The surface this nanobody covered was a run of strands, an adjoining helix and nearby loops on an MPN domain-containing protein from Bacteroidota. All structures and rankings here were computed predictions of binding, and none was measured.

Target: MVSRGGLTATLVDVRMILKKALELSATGMIISHNHPSGKLQPSSGDKQVTKKIKEAAKVMDIMVLDHIIIAGTSYFSFADEGLM

Starting nanobody: DVQLVESGGGLVQPGGSLRLSCAASGFTINDYDMGWFRQAPGKEREFIGAILPGVDFTYYAVSEKGRFTISRDNSKNTLYLQMNSLRPEDTAVYYCAAADGFVILLIGPGYFEYWGQGTLVTVSS

A model of the two together, with the target as the first chain:
Amino acid sequence: MVSRGGLTATLVDVRMILKKALELSATGMIISHNHPSGKLQPSSGDKQVTKKIKEAAKVMDIMVLDHIIIAGTSYFSFADEGLM
Amino acid sequence: DVQLVESGGGLVQPGGSLRLSCAASGFTINDYDMGWFRQAPGKEREFIGAILPGVDFTYYAVSEKGRFTISRDNSKNTLYLQMNSLRPEDTAVYYCAAADGFVILLIGPGYFEYWGQGTLVTVSS
């Protein structure tokens, strides 16, 4: 199980994410997490983890399709903002 | 007891539209990853799209090319699939599915934990 929350506040190993994707024979994934602060802008840590997961998944032919930051009922989409 | 019940399927002519409903009980759909799949005879279950818990972010499989729209009505605890410009190739049993919310939505039927019984859509002249 991966966690909800800011990536800097929760330890999530890229290996564990990819292990889950392989076990379920997934071809793609969408990453999401909350900013309890209510701020939608991605942190530098969010951007770095997104890049790391995307690169690692690509080697295994698994697409990281988007990263969604959630604050309340609002969201920020990395793909919509050209950050994927 | 978790239950998903699809409805709204039927016979429709090519070019027509249908709206499918998926009524959920035993859980709150806004807390779950909710998805739609379909299965044509003799084929594997195919992912159509999903909506994330708590927000109106939706993702669609590229093969749908903007013809399908997923929405939900939290007051009715119901998920919808609006299908436009239907083609004979869209003939299938359509399934609603739910996965207990994770940080990561995985694209594949193995990710989804709860399934409805399906509703048949037939596109034929």

Numbered sequentially, the binder residues of interest lay in CDR2 (52–59) and CDR3 (101–111); all others named belong to the target. CDR3 paired its backbone with the target strand from Gly28 to Ser32, while CDR2 covered the patch around Ile68 and Tyr75.

The first mutant, Gly108Ser, altered a residue with no steady target contact. It ranked better and became the working design. The serine hydrogen-bonded to the backbone of target Leu24 and rested against Leu24 and Ala26, probably anchoring CDR3 at the helix end.

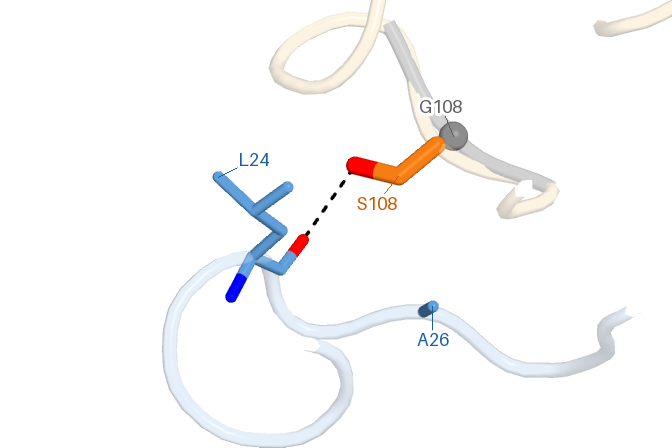
Gly108Ser beside target Leu24 and Ala26, with the old residue gray, the new one orange and the target blue. Only one of the repeated predictions is pictured each time, with dashes for its possible hydrogen bonds; the description keeps to bonds found in a majority of the models.

Leu105Ile/Gly110Ala changed a leucine that lay against target Ile30, backbones paired, and a glycine that grazed Leu24. The pair ranked worse and was dropped. Ala110 and Leu106 now met Leu24, but Ser108 lost its packing there, and Ile105 kept only the backbone bond. Either change could have been responsible.

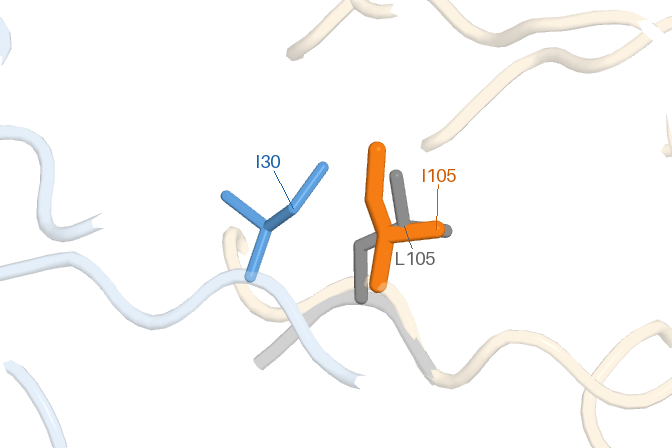
Leu105Ile beside target Ile30.

Val103Phe replaced a valine that touched target Val2 and bonded to Ser32 through its backbone. This ranked better and was kept. The bonds survived while the ring spread over Ser32, His33 and Asn34, suggesting useful room at this end of the strand.

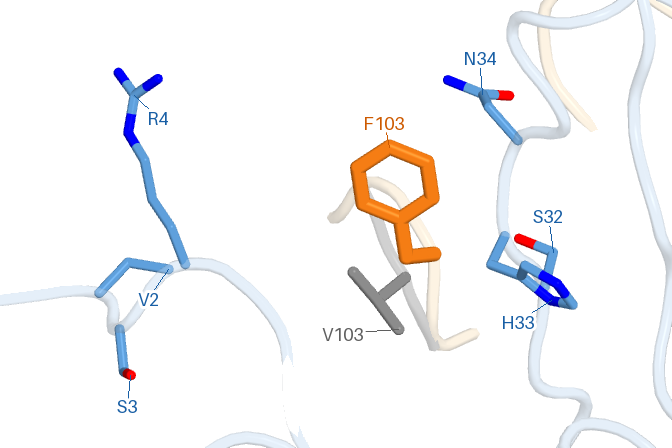
Val103Phe among target Val2, Ser32, His33 and Asn34.

Leu106Val shortened a side chain nestled among target Lys20, Ala21, Ala26 and Met29. It ranked worse, so leucine stayed. Valine reached only Leu24 and Ala26, and was probably too short to fill the space between helix and strand.

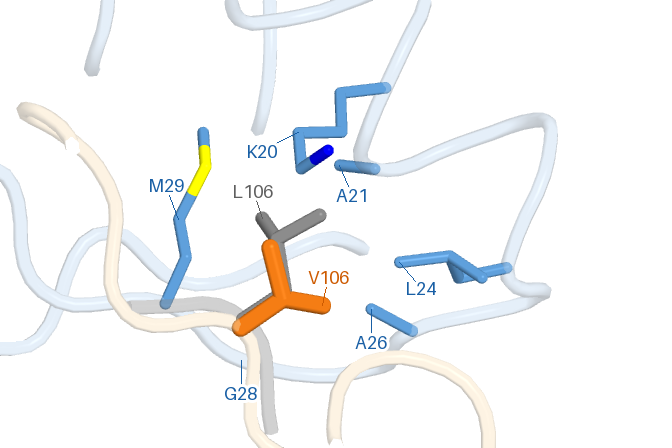
Leu106Val with target Lys20, Ala21, Leu24, Ala26 and Met29.

Ser108Pro exchanged the serine bonded to target Leu24, and the mutant ranked far worse. Proline touched only Ala26, and binder Phe103 and Ile107 also lost contacts. It has no hydroxyl to donate a hydrogen bond, and its rigid ring may have distorted the loop.

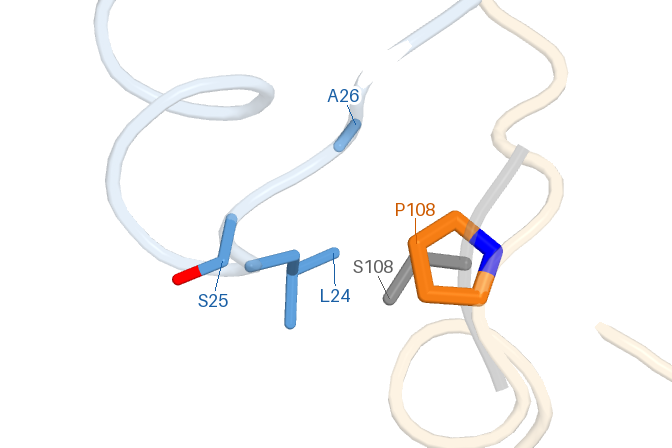
Ser108Pro beside target Leu24, Ser25 and Ala26.

Phe103Asp/Ile104Val changed the ring lying over target Ser32 to Asn34 and an isoleucine touching Ile17 and Ile31. Together they ranked better, and both were carried forward. Asp103 retained just a backbone bond to Ser32, while Val104 met Ile17 and Met29. These contacts did not explain the gain, and neither change could be credited alone.

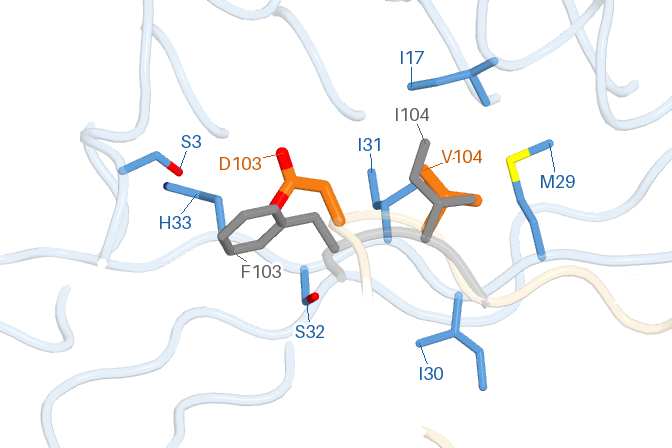
Phe103Asp/Ile104Val with target Ile17, Met29, Ile31, Ser32 and His33.

In CDR2, Val55Asp/Asp56Ile replaced a valine seated on target Ile70, Thr73 and Tyr75 and an aspartate that brushed Tyr75. The result ranked far worse. Ile56 picked up Thr73 and Tyr75, but Asp55 made no lasting contact, and binder Leu52 and Phe57 lost Ile68 and Asp66, respectively. A carboxylate probably suited this largely nonpolar patch poorly.

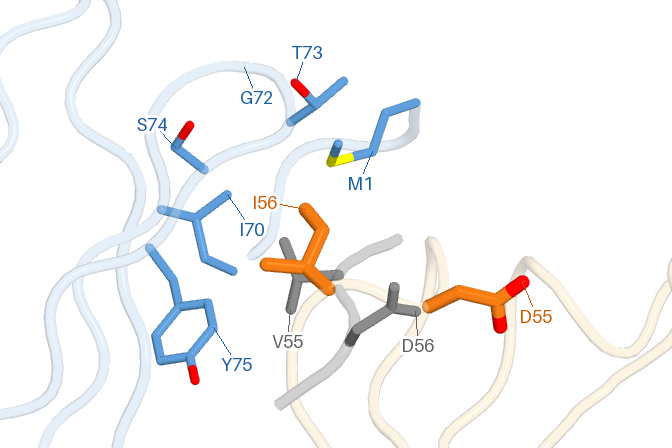
Val55Asp/Asp56Ile near target Ile70, Thr73 and Tyr75.

Tyr59Leu/Ser108Leu altered a tyrosine against target Ile30 and Leu65, along with the serine bonded to Leu24. This mutant ranked far worse. Leu59 reached only Ile30; Leu108 touched Leu24 and Ala26 without the hydrogen bond; and binder Ile107 lost its backbone bonds to Thr27 and Gly28. Frayed strand pairing was a plausible cause, though the two changes were not separated.

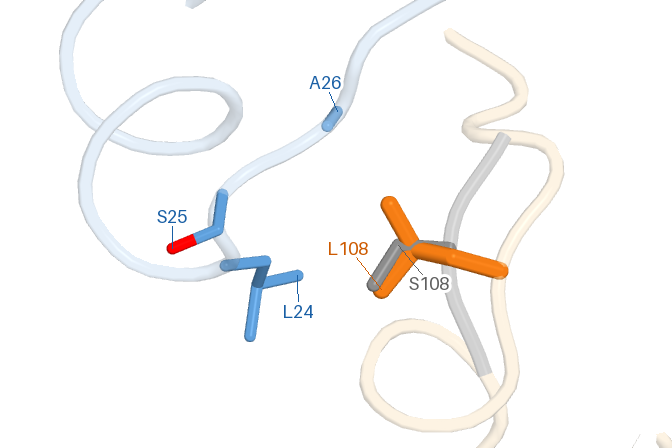
Ser108Leu beside target Leu24, Ser25 and Ala26.

Ile107Tyr enlarged a residue that paired with target Thr27 and Gly28 and leaned on Gly28 and Leu65. It ranked far worse. Tyrosine added contact with Ile30 but lost the Thr27 bond, so accommodating the ring may have displaced the backbone.

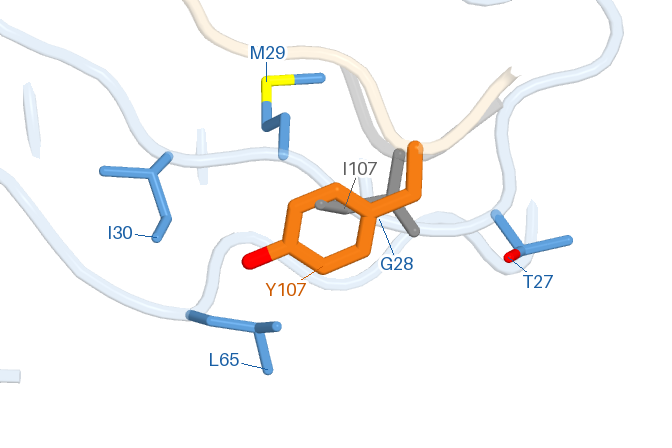
Ile107Tyr with target Thr27, Gly28, Ile30 and Leu65.

Leu105Glu put a charge on the residue whose backbone paired with target Ile30. The design ranked far worse. Glutamate kept that pairing and added a hydrogen bond to Ser32, but binder Phe57, Tyr59 and Tyr111 all lost contacts. The new bond probably could not repay the cost of stripping water from a charge beside Ile30.

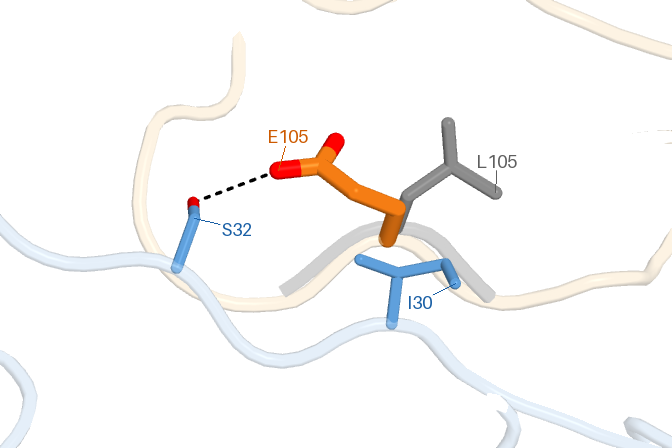
Leu105Glu beside target Ile30 and Ser32.

Ser108Gly returned the serine at target Leu24 and Ala26 to its starting identity. The reversion ranked worse, and serine remained. Glycine again had no stable contact, supporting the idea that the hydroxyl, also absent from proline and leucine, mattered here.

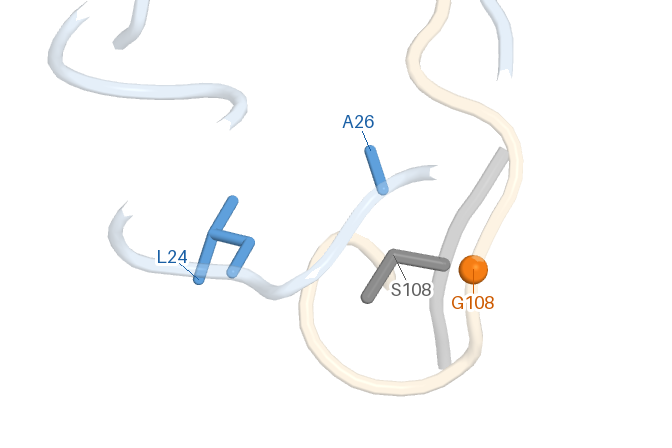
Ser108Gly beside target Leu24 and Ala26.

Phe57Leu replaced a ring touching target Ile30, Asp66, Ile68 and Tyr75. It ranked about the same and was not adopted. Leucine held only Ile68 and Tyr75, and neighbouring contacts shifted: binder Leu52 moved to Ile30, and Tyr59 hydrogen-bonded to Asp66, perhaps compensating.

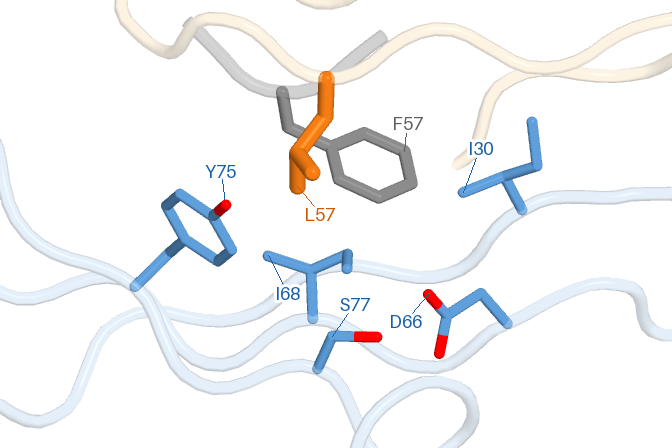
Phe57Leu among target Ile30, Asp66, Ile68 and Tyr75.

With Val55Ser, the valine on target Ile70, Thr73 and Tyr75 was changed alone. This ranked far worse than the working design. Serine retained only Ile70, and binder Phe57 and Tyr111 each lost a contact. As with aspartate, the likely problem was the loss of nonpolar packing.

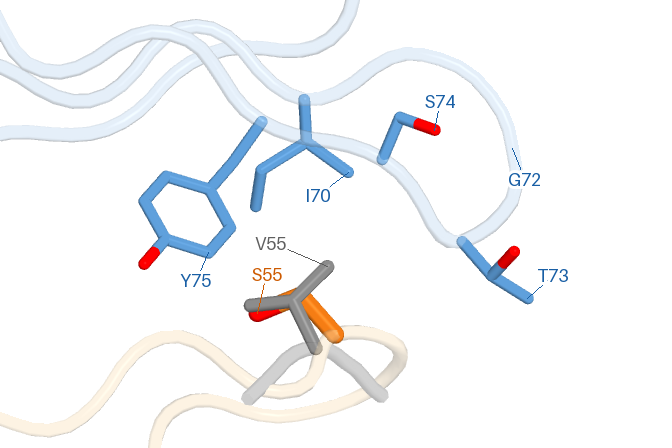
Val55Ser near target Ile70, Thr73 and Tyr75.

Phe102Gly/Asp103Asn changed a ring that only skimmed target Ser32 and the aspartate paired with its backbone. The combination ranked better and became the working design. The Gly102 backbone bonded to target Arg4, while Asn103 lay against Arg4, kept the pairing and added hydrogen bonds to the backbones of Arg4 and Ser32. Glycine's flexibility and asparagine's ability to donate hydrogen bonds may together have recruited the target's N-terminal loop.

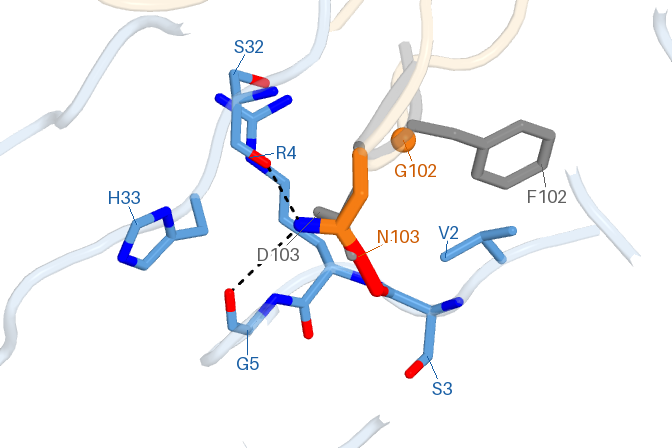
Phe102Gly/Asp103Asn with target Ser3, Arg4, Gly5 and Ser32.

Gly101Lys added a long side chain where glycine had made glancing contact with target Arg4. The ranking was essentially unchanged, and glycine stayed. Lysine found no steady partner and probably faced solvent, although binder Asn103 and Val104 each lost a contact.

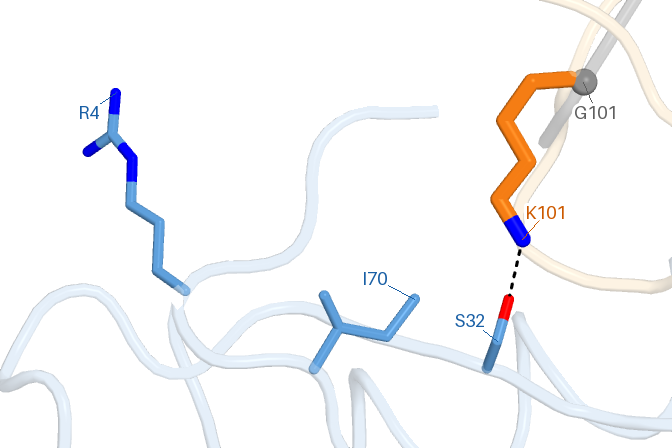
Gly101Lys with target Arg4, Ser32 and Ile70.

Val104Leu/Leu105Phe enlarged the valine among target Ile17, Met29 and Ile31 and the leucine paired with Ile30. These ranked worse. Phe105 gained packing against Ile30, but Leu104 lost Ile31, and binder Asn103 lost its side-chain bond to Ser32. The extra bulk may have shifted the strand, through either change or both.

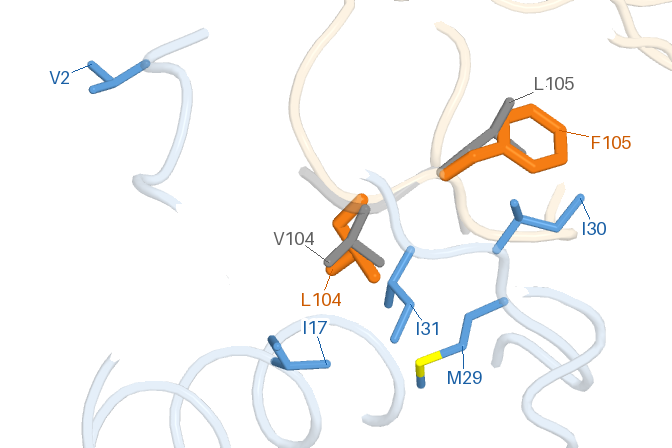
Val104Leu/Leu105Phe with target Ile17, Met29, Ile30 and Ile31.

Val104Lys placed a charge at that same cluster of target Ile17, Met29 and Ile31, and ranked far worse. Lysine lay along Ile17 and Lys20 and gave up both strand residues. It was probably a poor match for a hydrophobic site bordered by another positive charge.

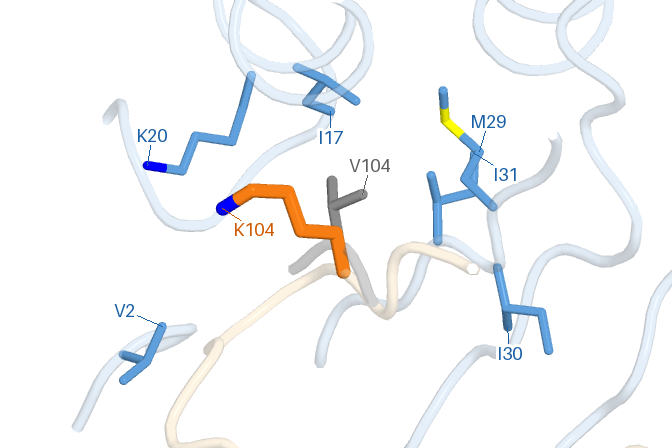
Val104Lys among target Ile17, Lys20, Met29 and Ile31.

Leu52Phe/Ile107Tyr changed a leucine touching target Ile68 and the isoleucine at Gly28 and Leu65. The mutant ranked far worse. Both rings added contact with Ile30, while binder Phe57 lost Asp66 and Asn103 lost a bond to Ser32. Crowding around Ile30 was plausible, and would also fit the earlier result with Tyr107 alone.

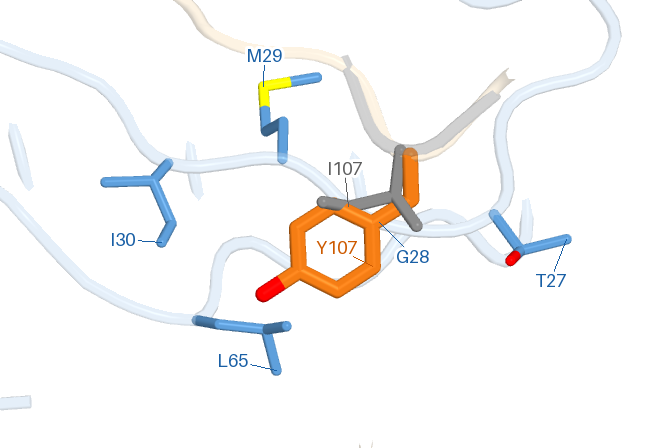
Ile107Tyr with target Gly28, Ile30 and Leu65.

The best design overall carried Phe102Gly/Val103Asn/Ile104Val/Gly108Ser. It ranked far better than the starting nanobody, and its interface was predicted with confidence.

Final design: DVQLVESGGGLVQPGGSLRLSCAASGFTINDYDMGWFRQAPGKEREFIGAILPGVDFTYYAVSEKGRFTISRDNSKNTLYLQMNSLRPEDTAVYYCAAADGGNVLLISPGYFEYWGQGTLVTVSS

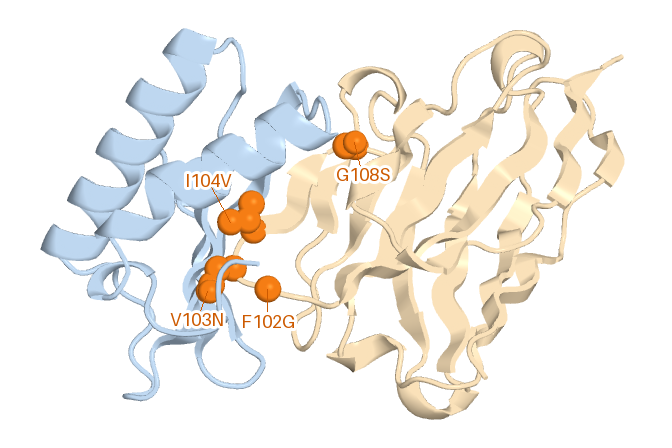
The final complex, with the target pale blue, the binder pale orange and side chains that differ from the start as orange spheres.

The predictions favored a CDR3 whose backbone at 103, 105 and 107 paired with target Ser32, Ile30 and Gly28, secured by hydrogen bonds at both ends. Ser108 served at the helix end, and Gly102 with Asn103 at Arg4, although position 103 accepted varied side chains. Between them, the preference was for aliphatic residues of fitting size: valine at 104, leucine at 105 and 106, and isoleucine at 107. In CDR2, the favored set was a nonpolar Val55 against target Ile70, Thr73 and Tyr75, supported by Leu52, Tyr59 and either phenylalanine or leucine at 57.

The predictions disfavored polar residues at 55, lysine at 104, glutamate at 105, a shorter side chain at 106, tyrosine at 107 and loss of the hydroxyl at 108. An added contact was no guarantee of a better ranking, particularly when existing packing or hydrogen bonds were lost with it.